Student: How does a small protein grip a site where exposed nonpolar side chains lie among acidic ones? The target is a metal-dependent phosphohydrolase: MPILDSWVAAWGTLAPGADPAAVHSEGQSLISRYAEPHRRYHTLAHVTEMITAFETLTGNQLAQDRAIGVLVAWFHDAIYDPRATDNEARSADVARDVCRGLGLAARHTDVVVELIEATAAHDLPSAGVAASVHDADLWILSAPAERFDDYCAQVRQEYAHVEAPAYRAGRSLILRSFLDREQIYATPLARREWTCAARSNVDRELARLAR

The starting minibinder has 71 residues: MKKKKEKNISPEAYMEIAELVFKYKKAVDNGDSDKDKILEKLFALFKKNPNAYHIAIQILSDFNEIFKKAQ

Modelled complex:
């Protein structure tokens, strides 16, 4: 199944002795989670966009590091409830249980879990796989304008339960927090190639939210 | 004493704080007794993440600007 190609390949790199049927079954379980009816942005399309961006950022890095980042992308929104504030911690718990059950080495499991938890606040990491995961998760800010505007509409739909004044206030603060950083992105490639589009997109959305 | 590191909060936490601050303001303006339950939830968030209080104040300020433009 082409949808699971990145998942299967990452397990082949990190845990070649893992049971192929169990790897496939866990991948199908994740697909089912990303198909949940309340999801609009936080779907398999987001996972795919994040993996594509991550692979662009890591084309010359070690295979193990690239595979870890792919697993992080697959797991990082496995639990998603817009009414909760611990989604990333719960997603990390899912990842820990699956990684241990499939026989991933503890050191790799710990890294996957730590990187998932780091996506919660988008703290700016200094280097390595963490920086590439961070930037890939935020590639959407730099997307072509039509895709970025769709992303904003999708997030609004996920927060449909939030009244418009509260949504505008909270969303504006989130988006301003990215612009207020010295650097939005951590990796040299993303800093060079994504920053201008990201600032333009975020400025446009902030103006729309202010109306 | 241990070094204190404040972490950024998740987008979901920003949204929860914004929703609670808005509901609290409405409850206060309407004289609704539910304001105390809302304040309890806000204080729980302040204990969980030290930045939540600062964010709630920022959101209240932004709330006032948004309502001015809606008028």
């Amino acid at each position: 199944m082409p949808i699971l190609d990145s998942w299967v390949a990452a397990w082949g790199t990190l845990a070649p002795g893992a049971d192929p049927a169990a790897v496939h079954s866990e991948g199908q379980s994740l697909i089912s989670r990303y198909a949940e009816p309340h999801r609009r942005y936080h779907t398999l399309a987001h996972v795919t966009e994040m993996i594509t961006a991550f692979e662009t950022l890591t084309g010359n890095q070690l295979a193990q590091d690239r595979a870890i980042g792919v697993l992080v992308a697959w797991f990082h929104d496995a639990i998603y409830d817009p009414r909760a504030t611990d989604n990333e911690a719960r997603s990390a718990d899912v990842a820990r249980d699956v990684c241990r059950g499939l026989g991933l080495a503890a050191r790799h499991t710990d890294v996957v879990v730590e990187l998932i938890e780091a996506t919660a606040a988008h703290d700016l990491p200094s280097a390595g796989v963490a920086a590439s995961v961070h930037d890939a998760d935020l590639w959407i800010l730099s997307a072509p304008a039509e895709r970025f505007d769709d992303y904003c509409a999708q997030v609004r739909q996920e927060y449909a339960h939030v009244e418009a004044p509260a949504y505008r206030a909270g969303r504006s603060l989130i988006l301003r927090s990215f612009l207020d950083r010295e650097q939005i992105y951590a990796t040299p490639l993303a800093r060079r190639e994504w920053t201008c589009a990201a600032r333009s997109n975020v400025d446009r959305e902030l103006a729309r939210l202010a109306r | 004493m241990k070094k204190k590191k404040e972490k950024n909060i998740s987008p979901e936490a920003y949204m929860e704080i914004a929703e609670l601050v808005f509901k609290y303001k409405k409850a206060v303006d309407n004289g609704d007794s539910d304001k105390d339950k809302i304040l309890e939830k806000l204080f729980a968030l302040f204990k969980k993440n030290p930045n939540a209080y600062h964010i709630a104040i920022q959101i209240l300020s932004d709330f006032n600007e948004i309502f001015k433009k809606a008028q």

Tutor: It has to cover the greasy surface while accommodating the charges around it. Every structure and outcome here comes from computation rather than an assay. Mutations are always in the binder, and the residues we discuss numbered 80 or above are the target's.

Student: The first round is Ala18Leu/Gln58Leu. Ala18 rests on target Ala166, and Gln58 on Leu173. Does this make a better binder?

Tutor: No, a worse one is predicted, so the start remains our baseline, the best design so far. No reliable pose emerges. Leucine may crowd Ala166, but the two mutations can't be separated.

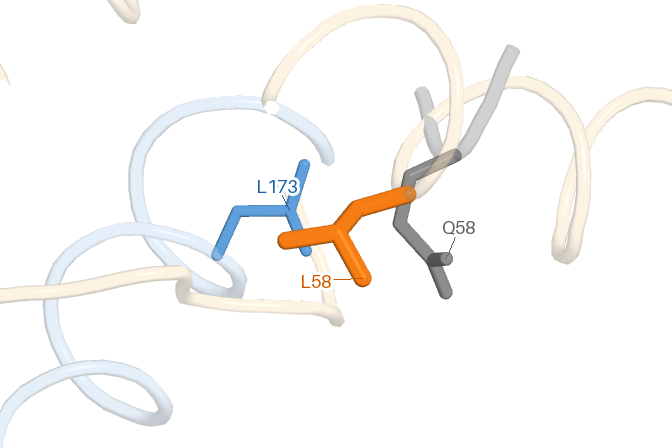
Gln58Leu near target Leu173, laid onto the earlier pose, with the old side chain gray, the new one orange and target residues blue. Dashes in these pictures mark polar contacts in a single prediction; the discussion ignores those that don't recur across predictions.

Student: Loop residue Asn8 touches Ala121 and hydrogen-bonds to Asp123. What would you anticipate from Asn8Gly?

Tutor: A predicted improvement, which becomes the baseline. Gly8 gives up Ala121 and bonds to Asp123 through its backbone. Glycine's flexibility may let the loop settle more comfortably.

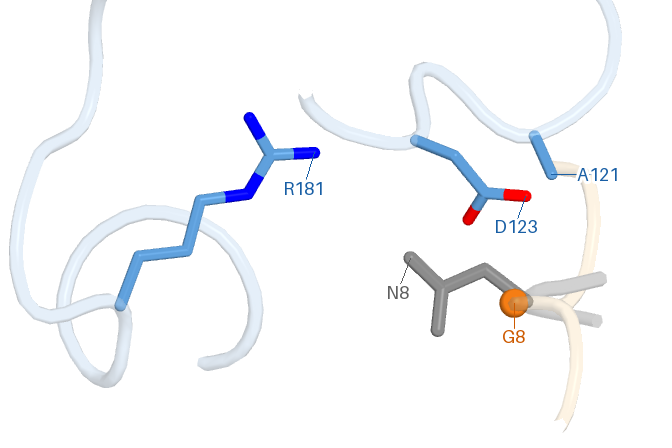
Asn8Gly with target Ala121, Asp123 and Arg181.

Student: On helix 1, Ala13 grazes Thr85, while Tyr14 lies against Leu173 and Ile174. Does Ala13Asn/Tyr14Arg weaken or strengthen binding?

Tutor: It greatly weakens predicted binding, and the binder's placement becomes uncertain. Putting a charge against two nonpolar side chains is a plausible cause, though Asn13 may contribute.

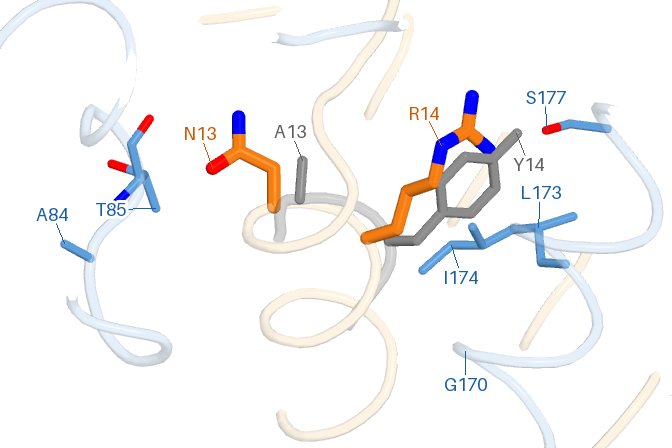
Ala13Asn/Tyr14Arg with target Thr85, Leu173 and Ile174.

Student: Gly8 bonds to Asp123, Phe22 covers Glu163, Pro165 and Ala166, and Lys26 forms a salt bridge with Glu163. Does Gly8Ala/Phe22Trp/Lys26Phe make a better binder?

Tutor: No, a far worse one in the prediction, with no trustworthy pose. Phenylalanine cannot keep the salt bridge, tryptophan may be too bulky, and alanine may restrict the loop. Any of these could matter.

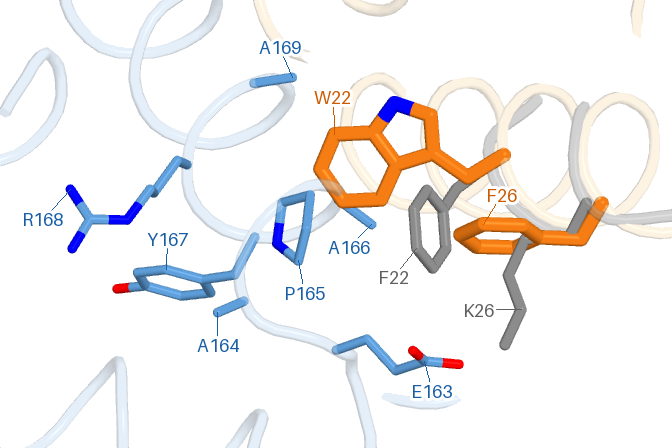
Phe22Trp/Lys26Phe laid onto the earlier pose, with target Glu163, Pro165 and Ala166.

Student: Glu12 touches Thr85 and sits near target Glu88. What would you expect from Glu12Gln?

Tutor: A computed improvement, and it is carried forward. Gln12 contacts both Ala84 and Thr85. The neutral amide probably relieves repulsion from Glu88 while keeping the same reach.

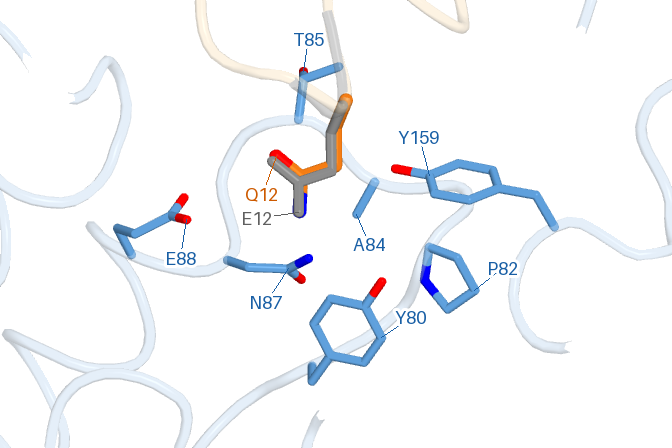
Glu12Gln with target Ala84, Thr85 and Glu88.

Student: Glu19 leans on Val162, and Phe22 on Glu163, Pro165 and Ala166. Does Glu19Asp/Phe22Tyr weaken or strengthen binding?

Tutor: It strengthens modelled binding, so both join the baseline. Each keeps its partners, while binder Met15 gains Arg171 and loses Val162. A shorter acid and a preserved ring may adjust how helix 1 sits, but neither earns the credit alone.

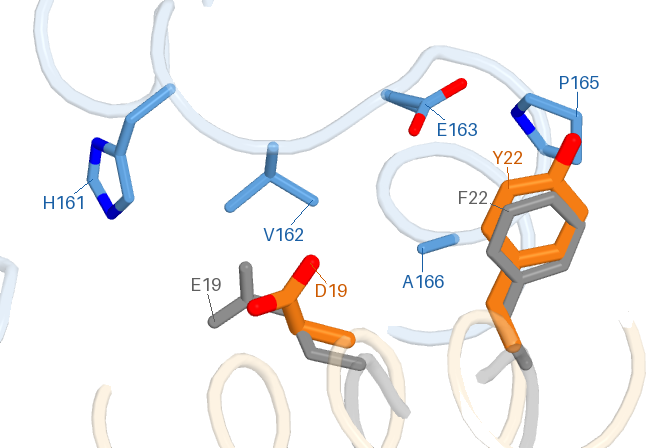
Glu19Asp/Phe22Tyr with target Val162, Glu163, Pro165 and Ala166.

Student: Tyr22 now spans Glu163, Pro165 and Ala166. Does Tyr22Ile improve the binder?

Tutor: No, it is predicted to be far worse. Ile22 retains Pro165 and Ala166 but misses Glu163, and binder Phe63 loses Ala166 and Ala169. Being nonpolar seems insufficient here: a broad ring may also support the neighbouring packing.

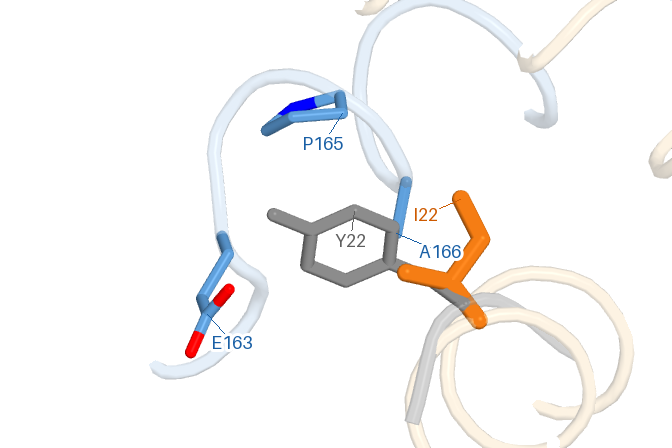
Tyr22Ile with target Glu163, Pro165 and Ala166.

Student: Lys7, in the loop, only brushes Asp123. What would you anticipate from Lys7Arg?

Tutor: Essentially no predicted change, so Lys7 stays. Arginine makes the same glancing contact, and Met15 loses Arg171. Exchanging positive side chains at the rim apparently matters little.

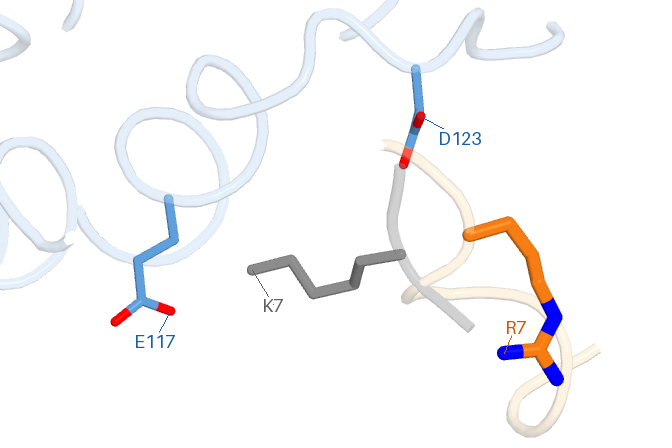
Lys7Arg with target Glu117 and Asp123.

Student: Glu6 has no lasting contact, Tyr14 meets Leu173 and Ile174, and Ile59 on helix 3 meets Ala169 and Leu173. Does Glu6Thr/Tyr14Met/Ile59Phe weaken or strengthen binding?

Tutor: It strengthens predicted binding, and all three are kept. Thr6 reaches Leu173, Met14 holds both of tyrosine's partners, and Phe59 adds Gly170. Binder Ile55 replaces Gln58 against Leu173, and Glu16 picks up Thr85. Glycine leaves room for a ring, so fuller coverage of this target helix may explain the gain, though this round isolates no single mutation.

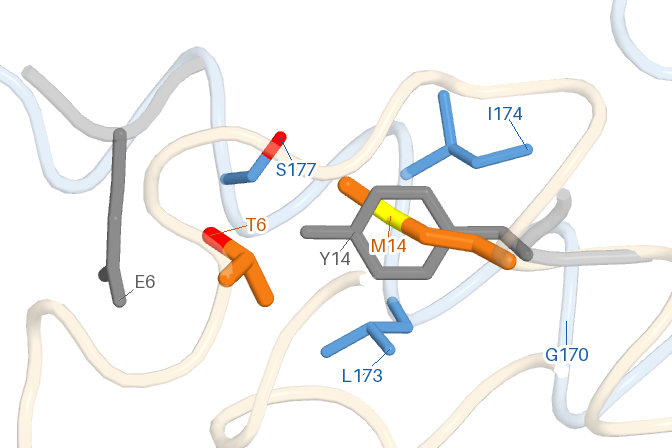
Glu6Thr/Tyr14Met with target Gly170, Leu173, Ile174 and Ser177.

Student: That leaves Gln58 without a steady partner. Does Gln58Met make a better binder?

Tutor: No, a worse one by computation. Met58 only skims Leu173. Tyr22 trades Glu163 for Ala169, and Phe63 loses Ala166 and Ala169, suggesting that a marginal contact comes at the expense of better packing elsewhere.

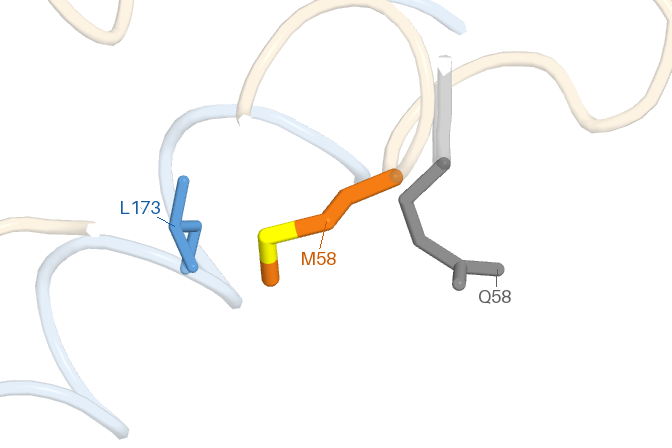
Gln58Met with target Leu173.

Student: In the current baseline, Gln12 hydrogen-bonds to Glu88, and Tyr22 still covers Glu163, Pro165 and Ala166. What would you expect from Gln12Glu/Tyr22Asp?

Tutor: A steep predicted decline, without a dependable pose. Both mutations probably place negative charge near a target glutamate, and one also removes the ring. This agrees with the earlier single mutations at both positions.

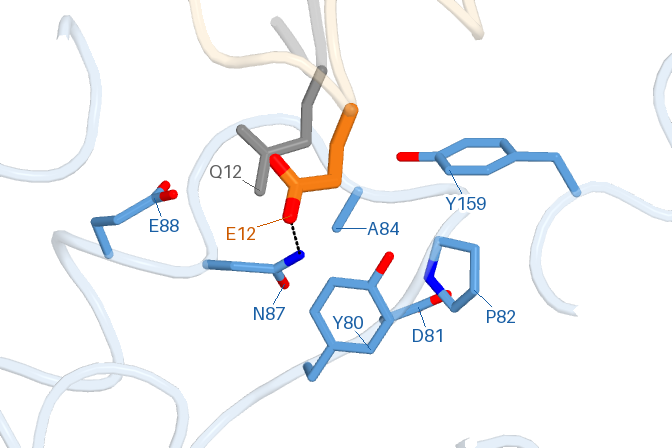
Gln12Glu with target Ala84, Asn87 and Glu88.

Student: Loop residue Ser10 lightly touches Ala120 and Ala121, while Phe59 lies over Ala169, Gly170 and Leu173. Does Ser10Met/Phe59Tyr weaken or strengthen binding?

Tutor: It sharply weakens modelled binding. Met10 contacts Thr85 and Ala120. Tyr59 keeps Leu173 and hydrogen-bonds to Asp180, but leaves Ala169 and Gly170. The binder's loop gains backbone hydrogen bonds, yet the Thr6 and Glu16 contacts and the Lys26 salt bridge disappear. Either mutation may shift the binder, and the new bonds apparently don't repay the losses.

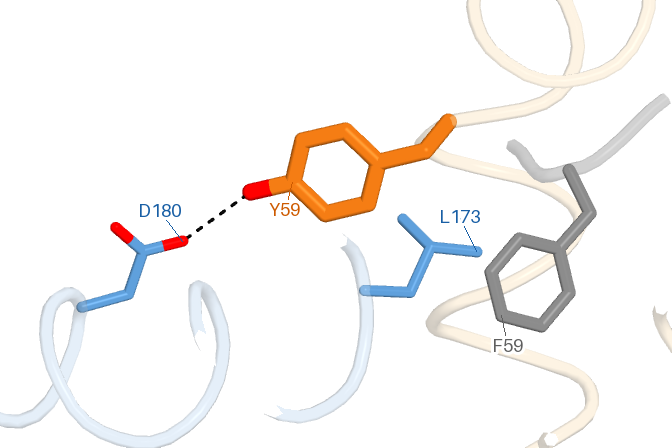
Phe59Tyr with target Leu173 and Asp180, the old binder laid onto the new pose.

Student: Ala13 grazes Thr85, and Asn64 on helix 3 has no regular target contact. Does Ala13Thr/Asn64Asp improve the binder?

Tutor: No, it is predicted to be about the same, so the baseline stands. Thr13 still grazes Thr85 and Asp64 stays free, which probably explains it. Gly8 regains its backbone bond to Asp123, absent from this baseline, without evident benefit.

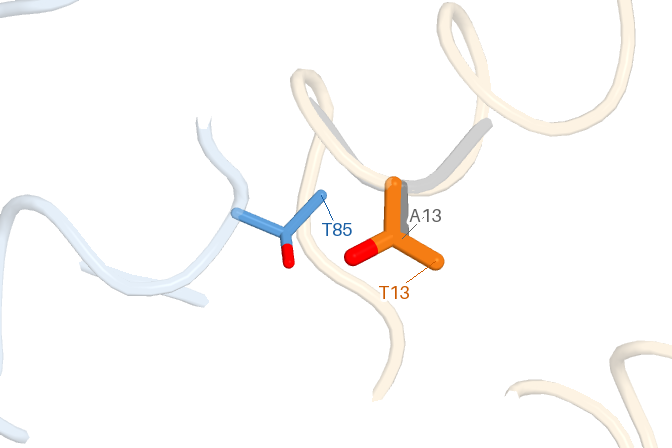
Ala13Thr with target Thr85.

Student: Met15 nestles among Tyr159, Tyr167, Gly170, Arg171 and Ile174, and Tyr22 covers its patch around Pro165. Does Met15Gln/Tyr22Gln weaken or strengthen binding?

Tutor: It weakens predicted binding severely, leaving no convincing pose. Glutamine is close to methionine in size, but burying its amide in a largely nonpolar pocket is probably costly. However, losing the ring at 22 could account for the decline by itself.

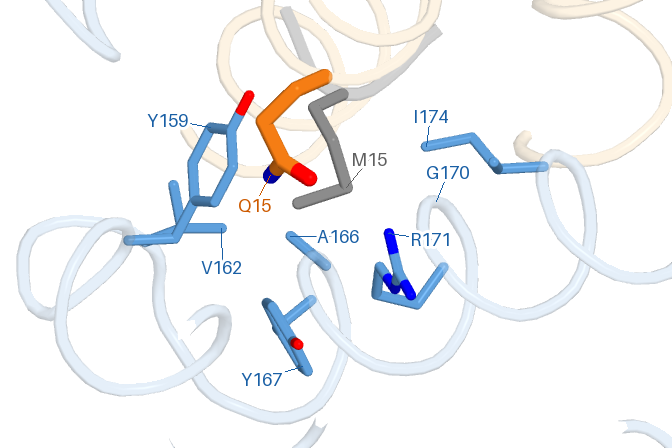
Met15Gln laid onto the earlier pose, with target Tyr159, Tyr167, Gly170, Arg171 and Ile174.

Student: Lys4 in the loop and Glu40 on helix 2 lack steady contacts, and Ala13 just reaches Thr85. What would you anticipate from Lys4Thr/Ala13Thr/Glu40Asp?

Tutor: Essentially no computed change, and none is kept. Thr4 meets Leu173, Thr13 remains marginal, and Asp40 finds no partner. An extra contact from a presumably mobile end seems to add little.

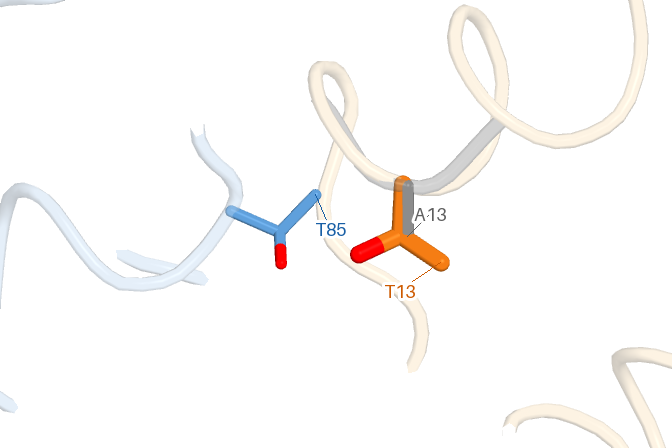
Ala13Thr beside target Thr85.

Student: Which design comes out best overall?

Tutor: The one carrying Glu6Thr/Asn8Gly/Glu12Gln/Tyr14Met/Glu19Asp/Phe22Tyr/Ile59Phe, predicted to be far better than the start, with a confidently modelled interface: MKKKKTKGISPQAMMEIADLVYKYKKAVDNGDSDKDKILEKLFALFKKNPNAYHIAIQFLSDFNEIFKKAQ

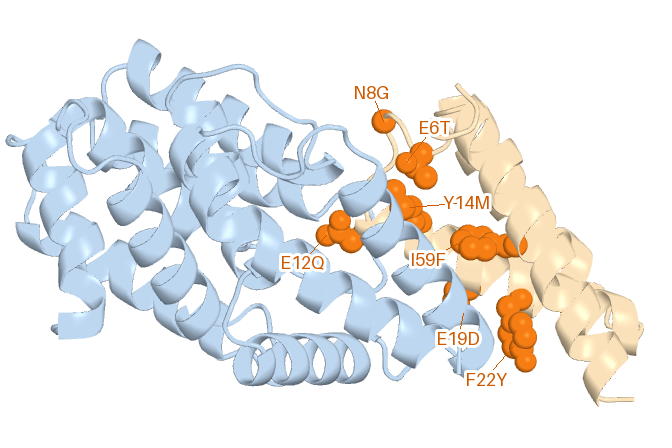
The final complex, with the target pale blue, the binder pale orange and side chains that differ from the start as orange spheres.

Student: So what does this target want from a binder?

Tutor: The predictions favor nonpolar coverage of the target helix from Pro165 to Ile174. Binder Met15 fills the pocket by Tyr159 and Tyr167, while Pro11, Met14 and Ile55 gather around Leu173 and Ile174. The rings of Tyr22, Phe59 and Phe63 cover the small residues from Pro165 to Gly170. The case for a ring is clearest at 22; the others rest on contacts or combined mutations.

Around that core, they favor neutral Gln12 beside Glu88 and a flexible Gly8, with Lys26 still paired to Glu163. They disfavor acids facing the target's acids and nonpolar replacements for Gln58. Less certainly, they also argue against charged or more polar substitutes at 14, 15 and 59, and against extra bulk at 18.